# Side-chain substitutions in a minibinder for a Streptomyces regulator

The target is a winged helix-turn-helix transcriptional regulator from Streptomyces.

Target sequence: MSTAPRDAVTPKRKAVVAALGVCGERWSLLVILEISQGVHRFGEILEATGAPRNTLANRLHKLQSAGLLERRLYSTQPSRYEYHLTDAGHDLEPVLAGLSCWGDRWVLGGRETCPASGRGCPPQTPGARGRDPLANPREVPDSTDPTDDS

Starting binder sequence: SERDEAKDELIEMFKRWIKVLQRLLKKLKKNPKASKEAVRRLEAILKQAKKLLKAFERTRDARVAYKLADLRRQFYQLLNEIRAQ

Backbone model:
């Protein structure tokens, strides 16, 4: 039996899969981003994210259960809570900065620098045709075929 | 396109944020104990946010979006300072 490289799961792949299981659902990283920027109360997070109310409640619960958020009481009668990042939640801030840099460069058209990274964006590699992540393999920029993909 | 949709979603987020700021200012102006300096700072943020949003809607320029995001961060910093007093 061949011991092909495909049979091995790299530590990087395993770690990314684990991370996605915790924070990879729609809205989850955006909720963390908003809280990192000082948005702490449910109604404000709701307005900031645009998420449906029940979805936001679900995401906050899951992120808290995963140890990324904690609730802090700020009022009584009735009890009202703010959401704050734990140490584990704060450790996602560099990930959010990288995502912001990528989004600015490749989606929003801010190609020259990424102020959020602290390191700057890497220089674009030559041969950007066919390498645009949003153009993705479904669109081939070099195609001269007038009928493209069916 | 998906890029146009992403920029539209960002515009909608800034619009929702500006509504939050407007509602907060309305409440603070009705409160006689509210700090005049806090109201003045929030009014300045609101004026600049409206100007930048119009510019972002027109240009779709990422640099304008950066300025809006920075202004929004200043707003929440101020809001949290007010709440901590």
């Amino acid at each position: 039996m061949s011991t092909a490289p495909r049979d091995a799961v790299t530590p990087k792949r395993k770690a990314v899969v684990a991370a996605l299981g915790v924070c990879g659902e729609r809205w989850s990283l955006l909720v963390i981003l908003e809280i990192s920027q000082g948005v702490h109360r449910f109604g404000e997070i709701l307005e900031a994210t645009g998420a449906p109310r029940n979805t936001l409640a679900n995401r906050l619960h899951k992120l808290q259960s995963a140890g990324l958020l904690e609730r802090r009481l700020y009022s009584t009668q009735p009890s009202r809570y703010e959401y704050h990042l734990t140490d584990a939640g704060h450790d996602l801030e560099p990930v959010l900065a990288g995502l912001s840099c990528w989004g600015d460069r490749w989606v929003l058209g801010g190609r020259e620098t990424c102020p959020a990274s602290g390191r700057g964006c890497p220089p674009q590699t030559p041969g950007a045709r066919g390498r645009d992540p949003l153009a993705n393999p479904r669109e081939v920029p070099d195609s001269t075929d007038p009928t493209d993909d069916s | 396109s998906e890029r146009d949709e992403a920029k539209d979603e960002l515009i909608e987020m800034f619009k929702r944020w500006i509504k939050v700021l407007q509602r907060l200012l309305k409440k603070l102006k009705k409160n006689p104990k509210a700090s005049k300096e806090a109201v003045r700072r929030l009014e300045a943020i609101l004026k600049q946010a409206k100007k930048l949003l119009k510019a972002f809607e027109r240009t779709r320029d990422a640099r304008v979006a950066y300025k809006l995001a920075d202004l929004r961060r200043q707003f929440y910093q101020l809001l949290n300072e007010i709440r901590a007093q």

All structures and outcomes here are model predictions, and none comes from an experiment.

## Arg16Met + Ala62Met + Tyr66Gln + Arg83Asp

The starting binder is our first reference, the design a mutant has to beat. On its first helix, Arg16 hydrogen-bonds to the backbone of target Glu47 and Ala48. On its third, Ala62 grazes target Gly110, Tyr66 hydrogen-bonds to Asp104 and rests against Pro115, and Arg83 forms a salt bridge with Glu44 beside the target's Arg41. Would these substitutions tighten or loosen the predicted grip?

Loosen it, badly: the model cannot place the mutant with confidence. Methionine cannot replace arginine's hydrogen bonds, and aspartate may repel Glu44, but no single substitution can be blamed.

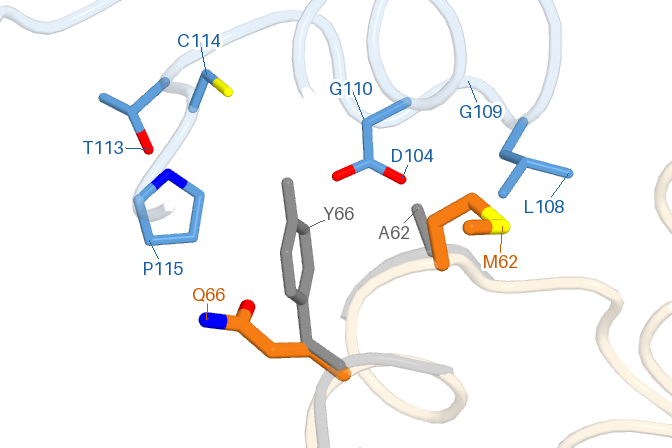
Tyr66Gln and Ala62Met overlaid on the reference pose near target Asp104, Gly110 and Pro115, with old side chains gray, new ones orange and target residues blue. The close-ups each come from a single predicted structure, whose polar contacts are dashed; the discussion ignores those that don't recur across predictions.

## Arg3Gln + Arg16Gln + Arg23Lys + Arg83Ala

Binder Arg3 hydrogen-bonds to the backbone of target Trp106 and leans on Val107. Binder Arg16 and Arg23 both hold target Glu47, while Arg83 pairs with Glu44. Does predicted binding survive these changes intact?

No, it weakens drastically, and no reliable pose emerges. The mutant sheds positive charge facing an acidic target helix, a plausible cause, though the substitutions cannot be separated here.

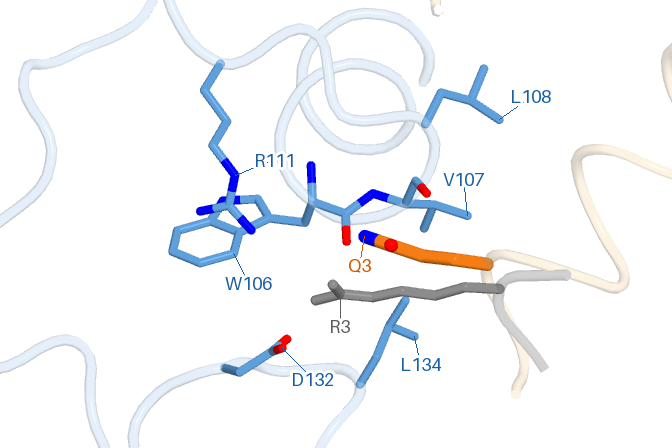
Arg3Gln overlaid on the reference pose near target Trp106, Val107 and Leu108.

## Arg3Gln

Now binder Arg3, the neighbor of target Trp106 and Val107, changes alone. True or false: with Arg3Gln, the binder is predicted to bind less well than the reference.

False; it is predicted to bind about as well. The pose shifts, and Gln3 hydrogen-bonds to the backbone of target Val107 while touching Val107 and Leu108. Arginine seems dispensable here, so the previous collapse probably involved the other substitutions. The reference stays.

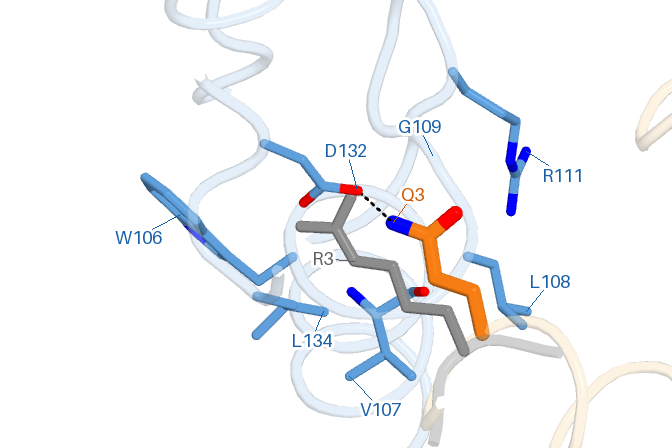
Arg3Gln beside target Trp106, Val107 and Leu108.

## Arg3Glu + Tyr66His + Arg72Lys + Arg73Val

Binder Arg3 meets target Trp106 and Val107, and Tyr66 meets Asp104 and Pro115. Further along the binder's third helix, Arg72 forms a salt bridge with target Glu34 and a hydrogen bond with Gln37, while Arg73 has no lasting partner. Does the modelled grip tighten or loosen?

It tightens, and this mutant becomes the reference. In a shifted pose, Glu3 lies against target Leu108 and Gly109, His66 keeps the Asp104 hydrogen bond, Lys72 preserves arginine's interactions, and Val73 settles against Gln37. Binder Arg16 loses its bond to target Ala48. Adding a nonpolar contact while keeping key polar ones may explain the gain, but the credit belongs to the set.

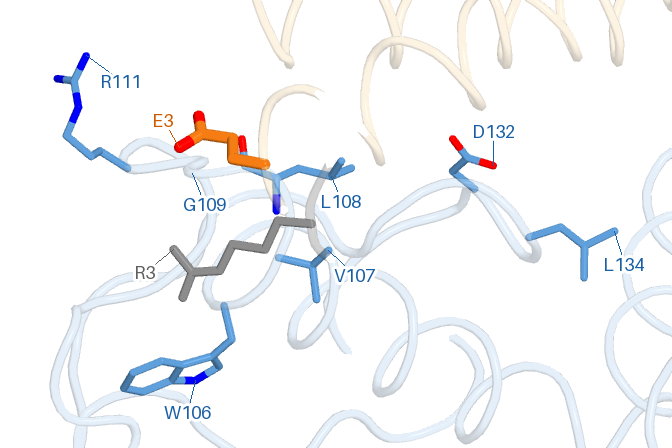
Arg3Glu near target Trp106, Val107, Leu108 and Gly109.

## Ala6Arg + Leu10Met + Lys72Pro + Arg83Phe

Binder Ala6 brushes target Val107 and Leu108, and Leu10 brushes Leu108. Binder Lys72 and Arg83 pair with target Glu34 and Glu44, respectively. Does binding come through intact in the prediction?

No, it falls sharply, leaving no trustworthy pose. Neither proline nor phenylalanine can form a salt bridge, and proline tends to break helices. Any of these effects could contribute.

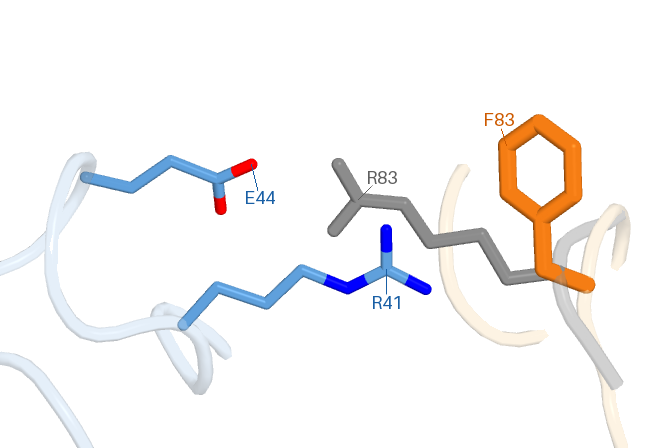
Arg83Phe overlaid on the reference pose beside target Arg41 and Glu44.

## Glu3Gln + Lys7Leu + Arg16Lys + Val20Pro

These all sit on the binder's first helix. Glu3 and Lys7 touch the target loop at Leu108, while Arg16 and Val20 meet target Glu47. True or false: this mutant's computed binding falls short of the reference's.

True, by a wide margin, and the model finds no convincing placement. A mid-helix proline is a natural suspect because it lacks the backbone hydrogen that helices rely on, but it is not tested alone.

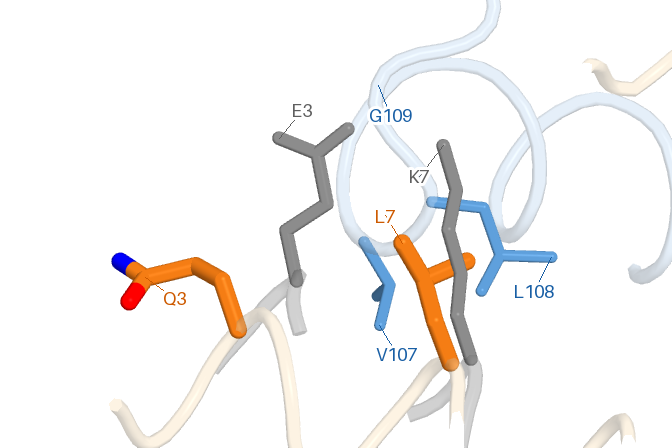
Glu3Gln and Lys7Leu overlaid on the reference pose near target Val107, Leu108 and Gly109.

## Asp70Ala

Asp70, on the binder's third helix, makes no persistent contact with the target. Would alanine tighten or loosen the predicted hold?

Neither, likely. The pose shifts, but Ala70 finds no steady partner either, suggesting that this position contributes little. The substitution is not kept.

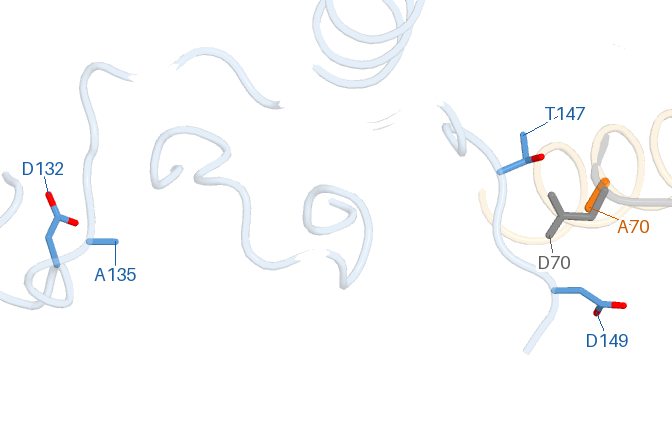
Asp70Ala with target Asp132, Ala135, Thr147 and Asp149.

## Arg83Lys

Near the end of the binder's third helix, Arg83 pairs with target Glu44 while lying against the like-charged Arg41. Does modelled binding survive the swap to lysine?

No, it weakens greatly. Yet Lys83 keeps the same partners, so its contacts do not explain the drop. As the pose shifts, binder His66 gains packing against target Asp104 and Thr113, while binder Glu3 leaves Gly109 and binder Leu24 leaves Glu44. Perhaps arginine's flat guanidinium group, which can stack on another arginine, offers something that charge alone does not.

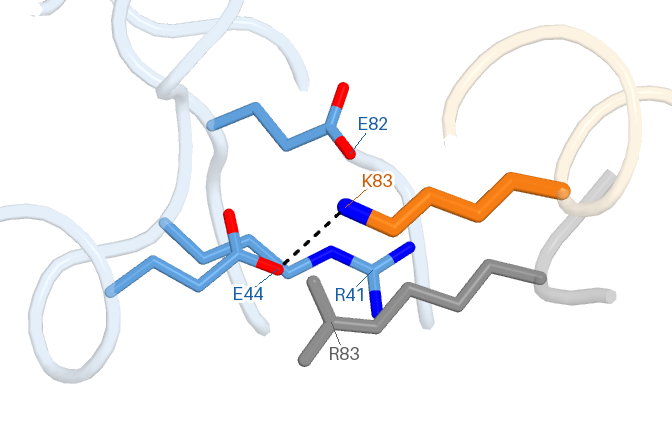
Arg83Lys among target Arg41, Glu44 and Glu82.

## Ala62Leu

In the current reference, Ala62 on the binder's third helix only skims target Glu112. True or false: with leucine here, the binder is expected to bind less well.

True; predicted binding is far weaker, with no dependable pose. Leucine's broad, forked tip may fit poorly beside the target's Leu108–Gly110 loop, although there is no settled structure to confirm that.

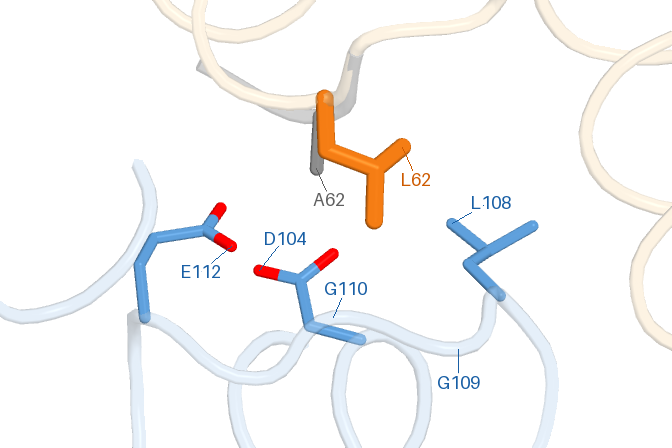
Ala62Leu overlaid on the reference pose near target Asp104, Leu108, Gly110 and Glu112.

## Arg23Ala

Arg23, on the binder's first helix, forms a salt bridge with target Glu47. Does alanine tighten or loosen the computed grip?

It loosens it severely, and the model no longer settles on a complex. Alanine has neither the reach nor the charge to engage glutamate. Since nothing else changes, this is good evidence that the salt bridge helps anchor the binder.

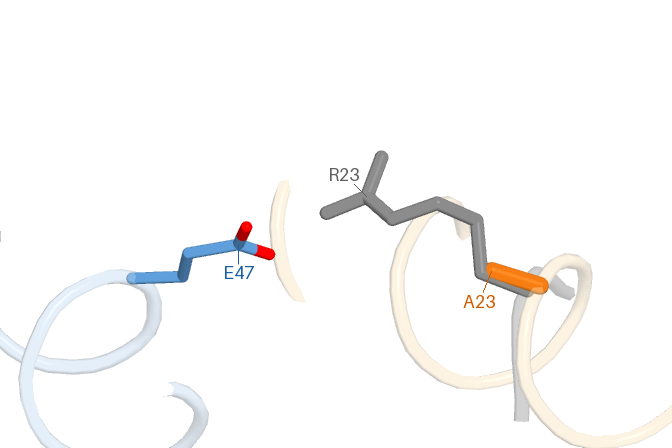
Arg23Ala overlaid on the reference pose opposite target Glu47.

## Ala6Val

Binder Ala6 sits at the interface's edge, just within reach of target Val107 and Leu108. Is predicted binding still intact with Ala6Val?

Yes, intact, but about level with the reference, which stays. Val6 nestles against target Leu108, while the pose shifts and binder Glu3 loses touch with Gly109. The gain and loss may cancel.

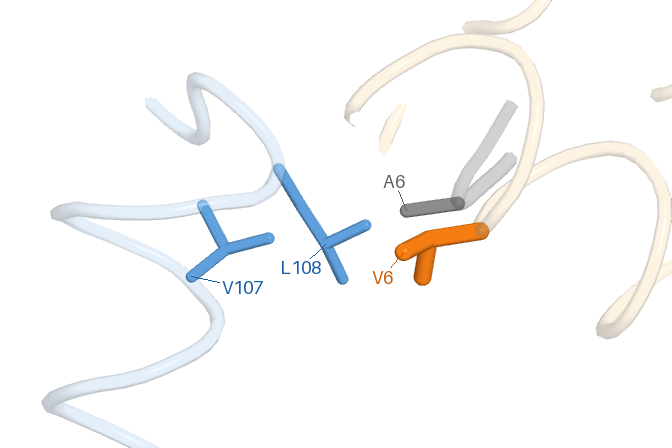
Ala6Val next to target Val107 and Leu108.

## Lys19Arg + Val20Ala + His66Asn + Asp70Ala

Binder Lys19 and Asp70 have no regular target partners. Binder Val20 rests on target Glu47, and His66 hydrogen-bonds to Asp104. True or false: the model expects this mutant to bind less well.

True, much less well. Arg19 and Ala70 remain unengaged, Ala20 hardly reaches Glu47, and Asn66 gives up Asp104 for a faint contact with target Thr113. The shifted pose also separates binder Glu3 from target Gly109. Asp70Ala was neutral alone, so the shorter side chains at 20 and 66 are likelier causes.

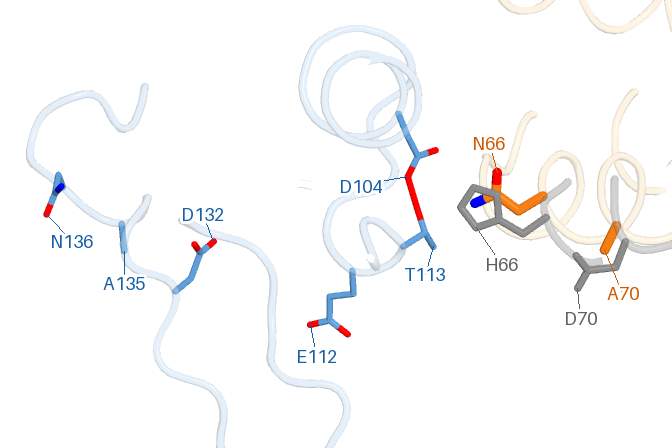
His66Asn and Asp70Ala with target Asp104, Glu112, Thr113 and Asp132.

## Trp17Gln

Despite its size, Trp17 on the binder's first helix holds no stable contact with the target. Would glutamine tighten or loosen the modelled grip?

Tighten it, making this mutant the new reference. The pose adjusts and Gln17 hydrogen-bonds to target Glu34, which binder Lys72 also engages. A flexible amide probably suits this acidic spot better than a bulky, mostly nonpolar ring.

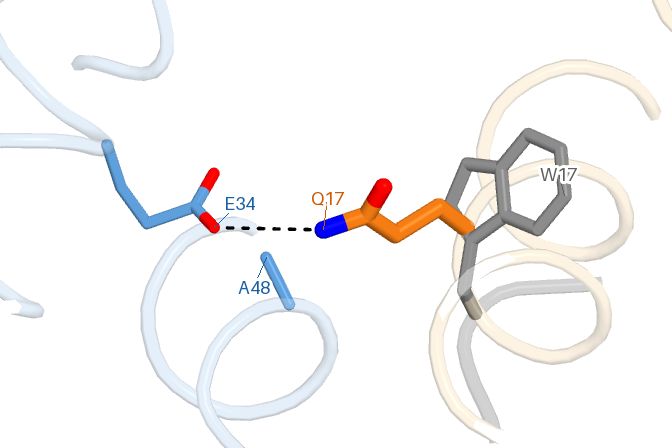
Trp17Gln near target Glu34 and Ala48.

## Ala62Val

Binder Ala62 now makes only glancing contact with target Gly110 and Thr113. Does predicted binding survive Ala62Val?

Yes, and it improves, so Val62 joins the reference. It fits against target Asp104, Leu108 and Gly110. Compact valine seems to fill space that alanine leaves empty and that leucine, tried on the previous reference, may overfill.

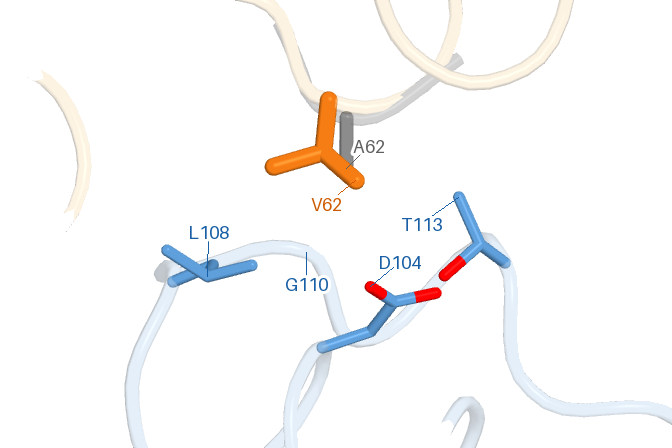
Ala62Val among target Asp104, Leu108, Gly110 and Thr113.

## Glu2Asn

Glu2, at the start of the binder's first helix, has no consistent target contact. True or false: Glu2Asn lowers the predicted affinity.

False; the prediction is about the same. The pose moves, but Asn2 also stays unpartnered, so the charge here probably matters little. The reference keeps Glu2.

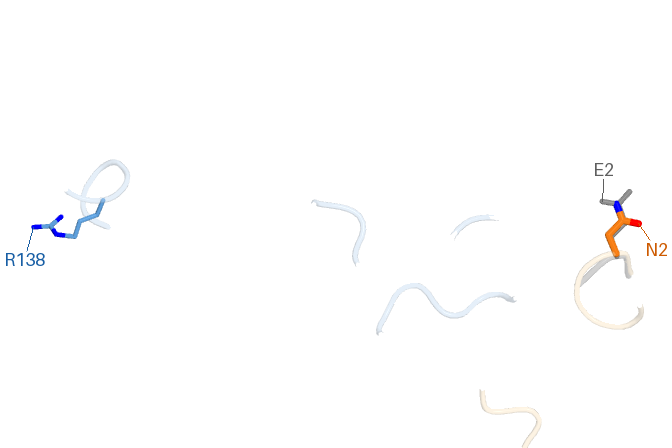
Glu2Asn with target Arg138.

## Glu3Ile + Val62Lys + Arg63Lys + His66Asn

Binder Glu3 touches target Leu108, Val62 sits against Asp104, Leu108 and Gly110, and Arg63 leans on Thr113. Binder His66 hydrogen-bonds to target Asp104 and also touches Thr113. Does the expected grip tighten or loosen?

It loosens. Ile3 still meets Leu108, and Lys62 gains a salt bridge with Asp104 but leaves the loop. Lys63 and Asn66 have no steady partners. As the pose shifts, binder Lys7 loses target Leu108 and binder Gln17 loses its bond to Glu34. The new salt bridge apparently cannot repay these combined losses.

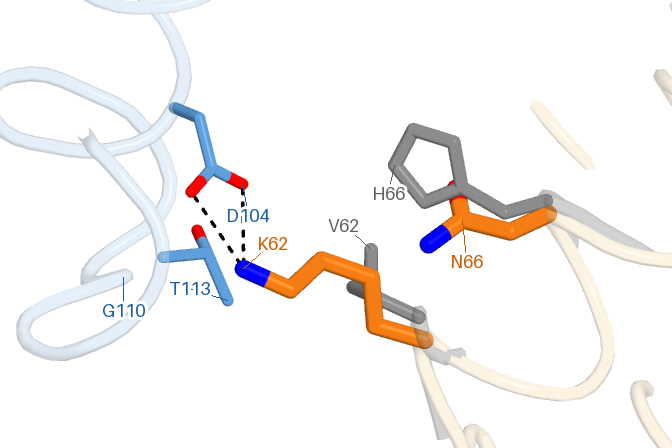
Val62Lys and His66Asn near target Asp104, Gly110 and Thr113, with the reference binder overlaid on the new pose.

## Lys72Glu

Binder Lys72 forms a salt bridge with target Glu34 and a hydrogen bond with Gln37. Does computed binding withstand the charge reversal?

No, it weakens dramatically, and no credible pose remains. Glutamate would put like charges face to face at Glu34. Arginine and lysine both make the salt bridge, so positive charge appears to be what counts.

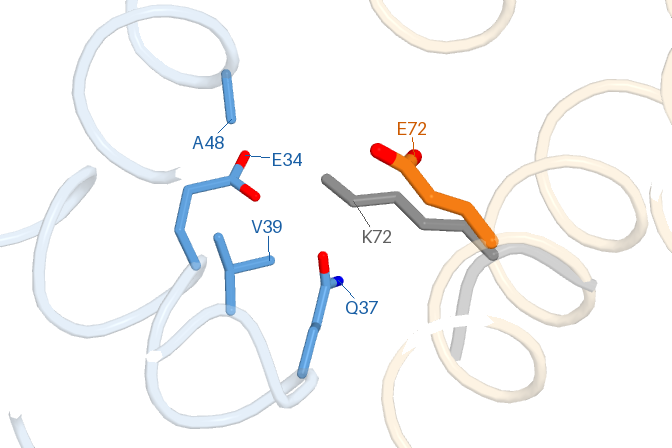
Lys72Glu overlaid on the reference pose near target Glu34 and Gln37.

## What this target wants from a binder

The best design carries Arg3Glu + Trp17Gln + Ala62Val + Tyr66His + Arg72Lys + Arg73Val. It has a confidently modelled interface and is predicted to bind far better than the starting binder.

Final binder sequence: SEEDEAKDELIEMFKRQIKVLQRLLKKLKKNPKASKEAVRRLEAILKQAKKLLKAFERTRDVRVAHKLADLKVQFYQLLNEIRAQ

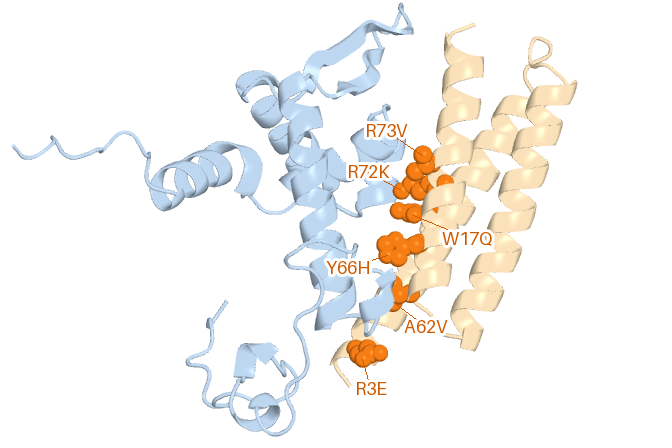
The final complex, with the target pale blue, the binder pale orange and side chains that differ from the start as orange spheres.

The predictions favor positive side chains facing the target's glutamates: binder Arg23 at Glu47, Lys72 at Glu34, and Arg83 at Glu44, where lysine is a poor substitute. They also favor a hydrogen-bonding glutamine at binder position 17, facing Glu34, and compact valine at 62, against the Leu108–Gly110 loop.

Other contacts look worth keeping, though no single substitution tests them. Binder Arg16 and Val20 meet target Glu47, His66 bonds to Asp104, Lys7 holds Leu108, Val73 touches Gln37, and Tyr76 and Asn80 engage the loop at Gly38. Binder positions 2, 3, 6 and 70 tolerate at least modest changes.

The predictions argue against stripping the charge at binder position 23, reversing it at 72, or putting leucine at 62. Helix prolines and asparagine at 66 also look risky, though they appear only alongside other substitutions.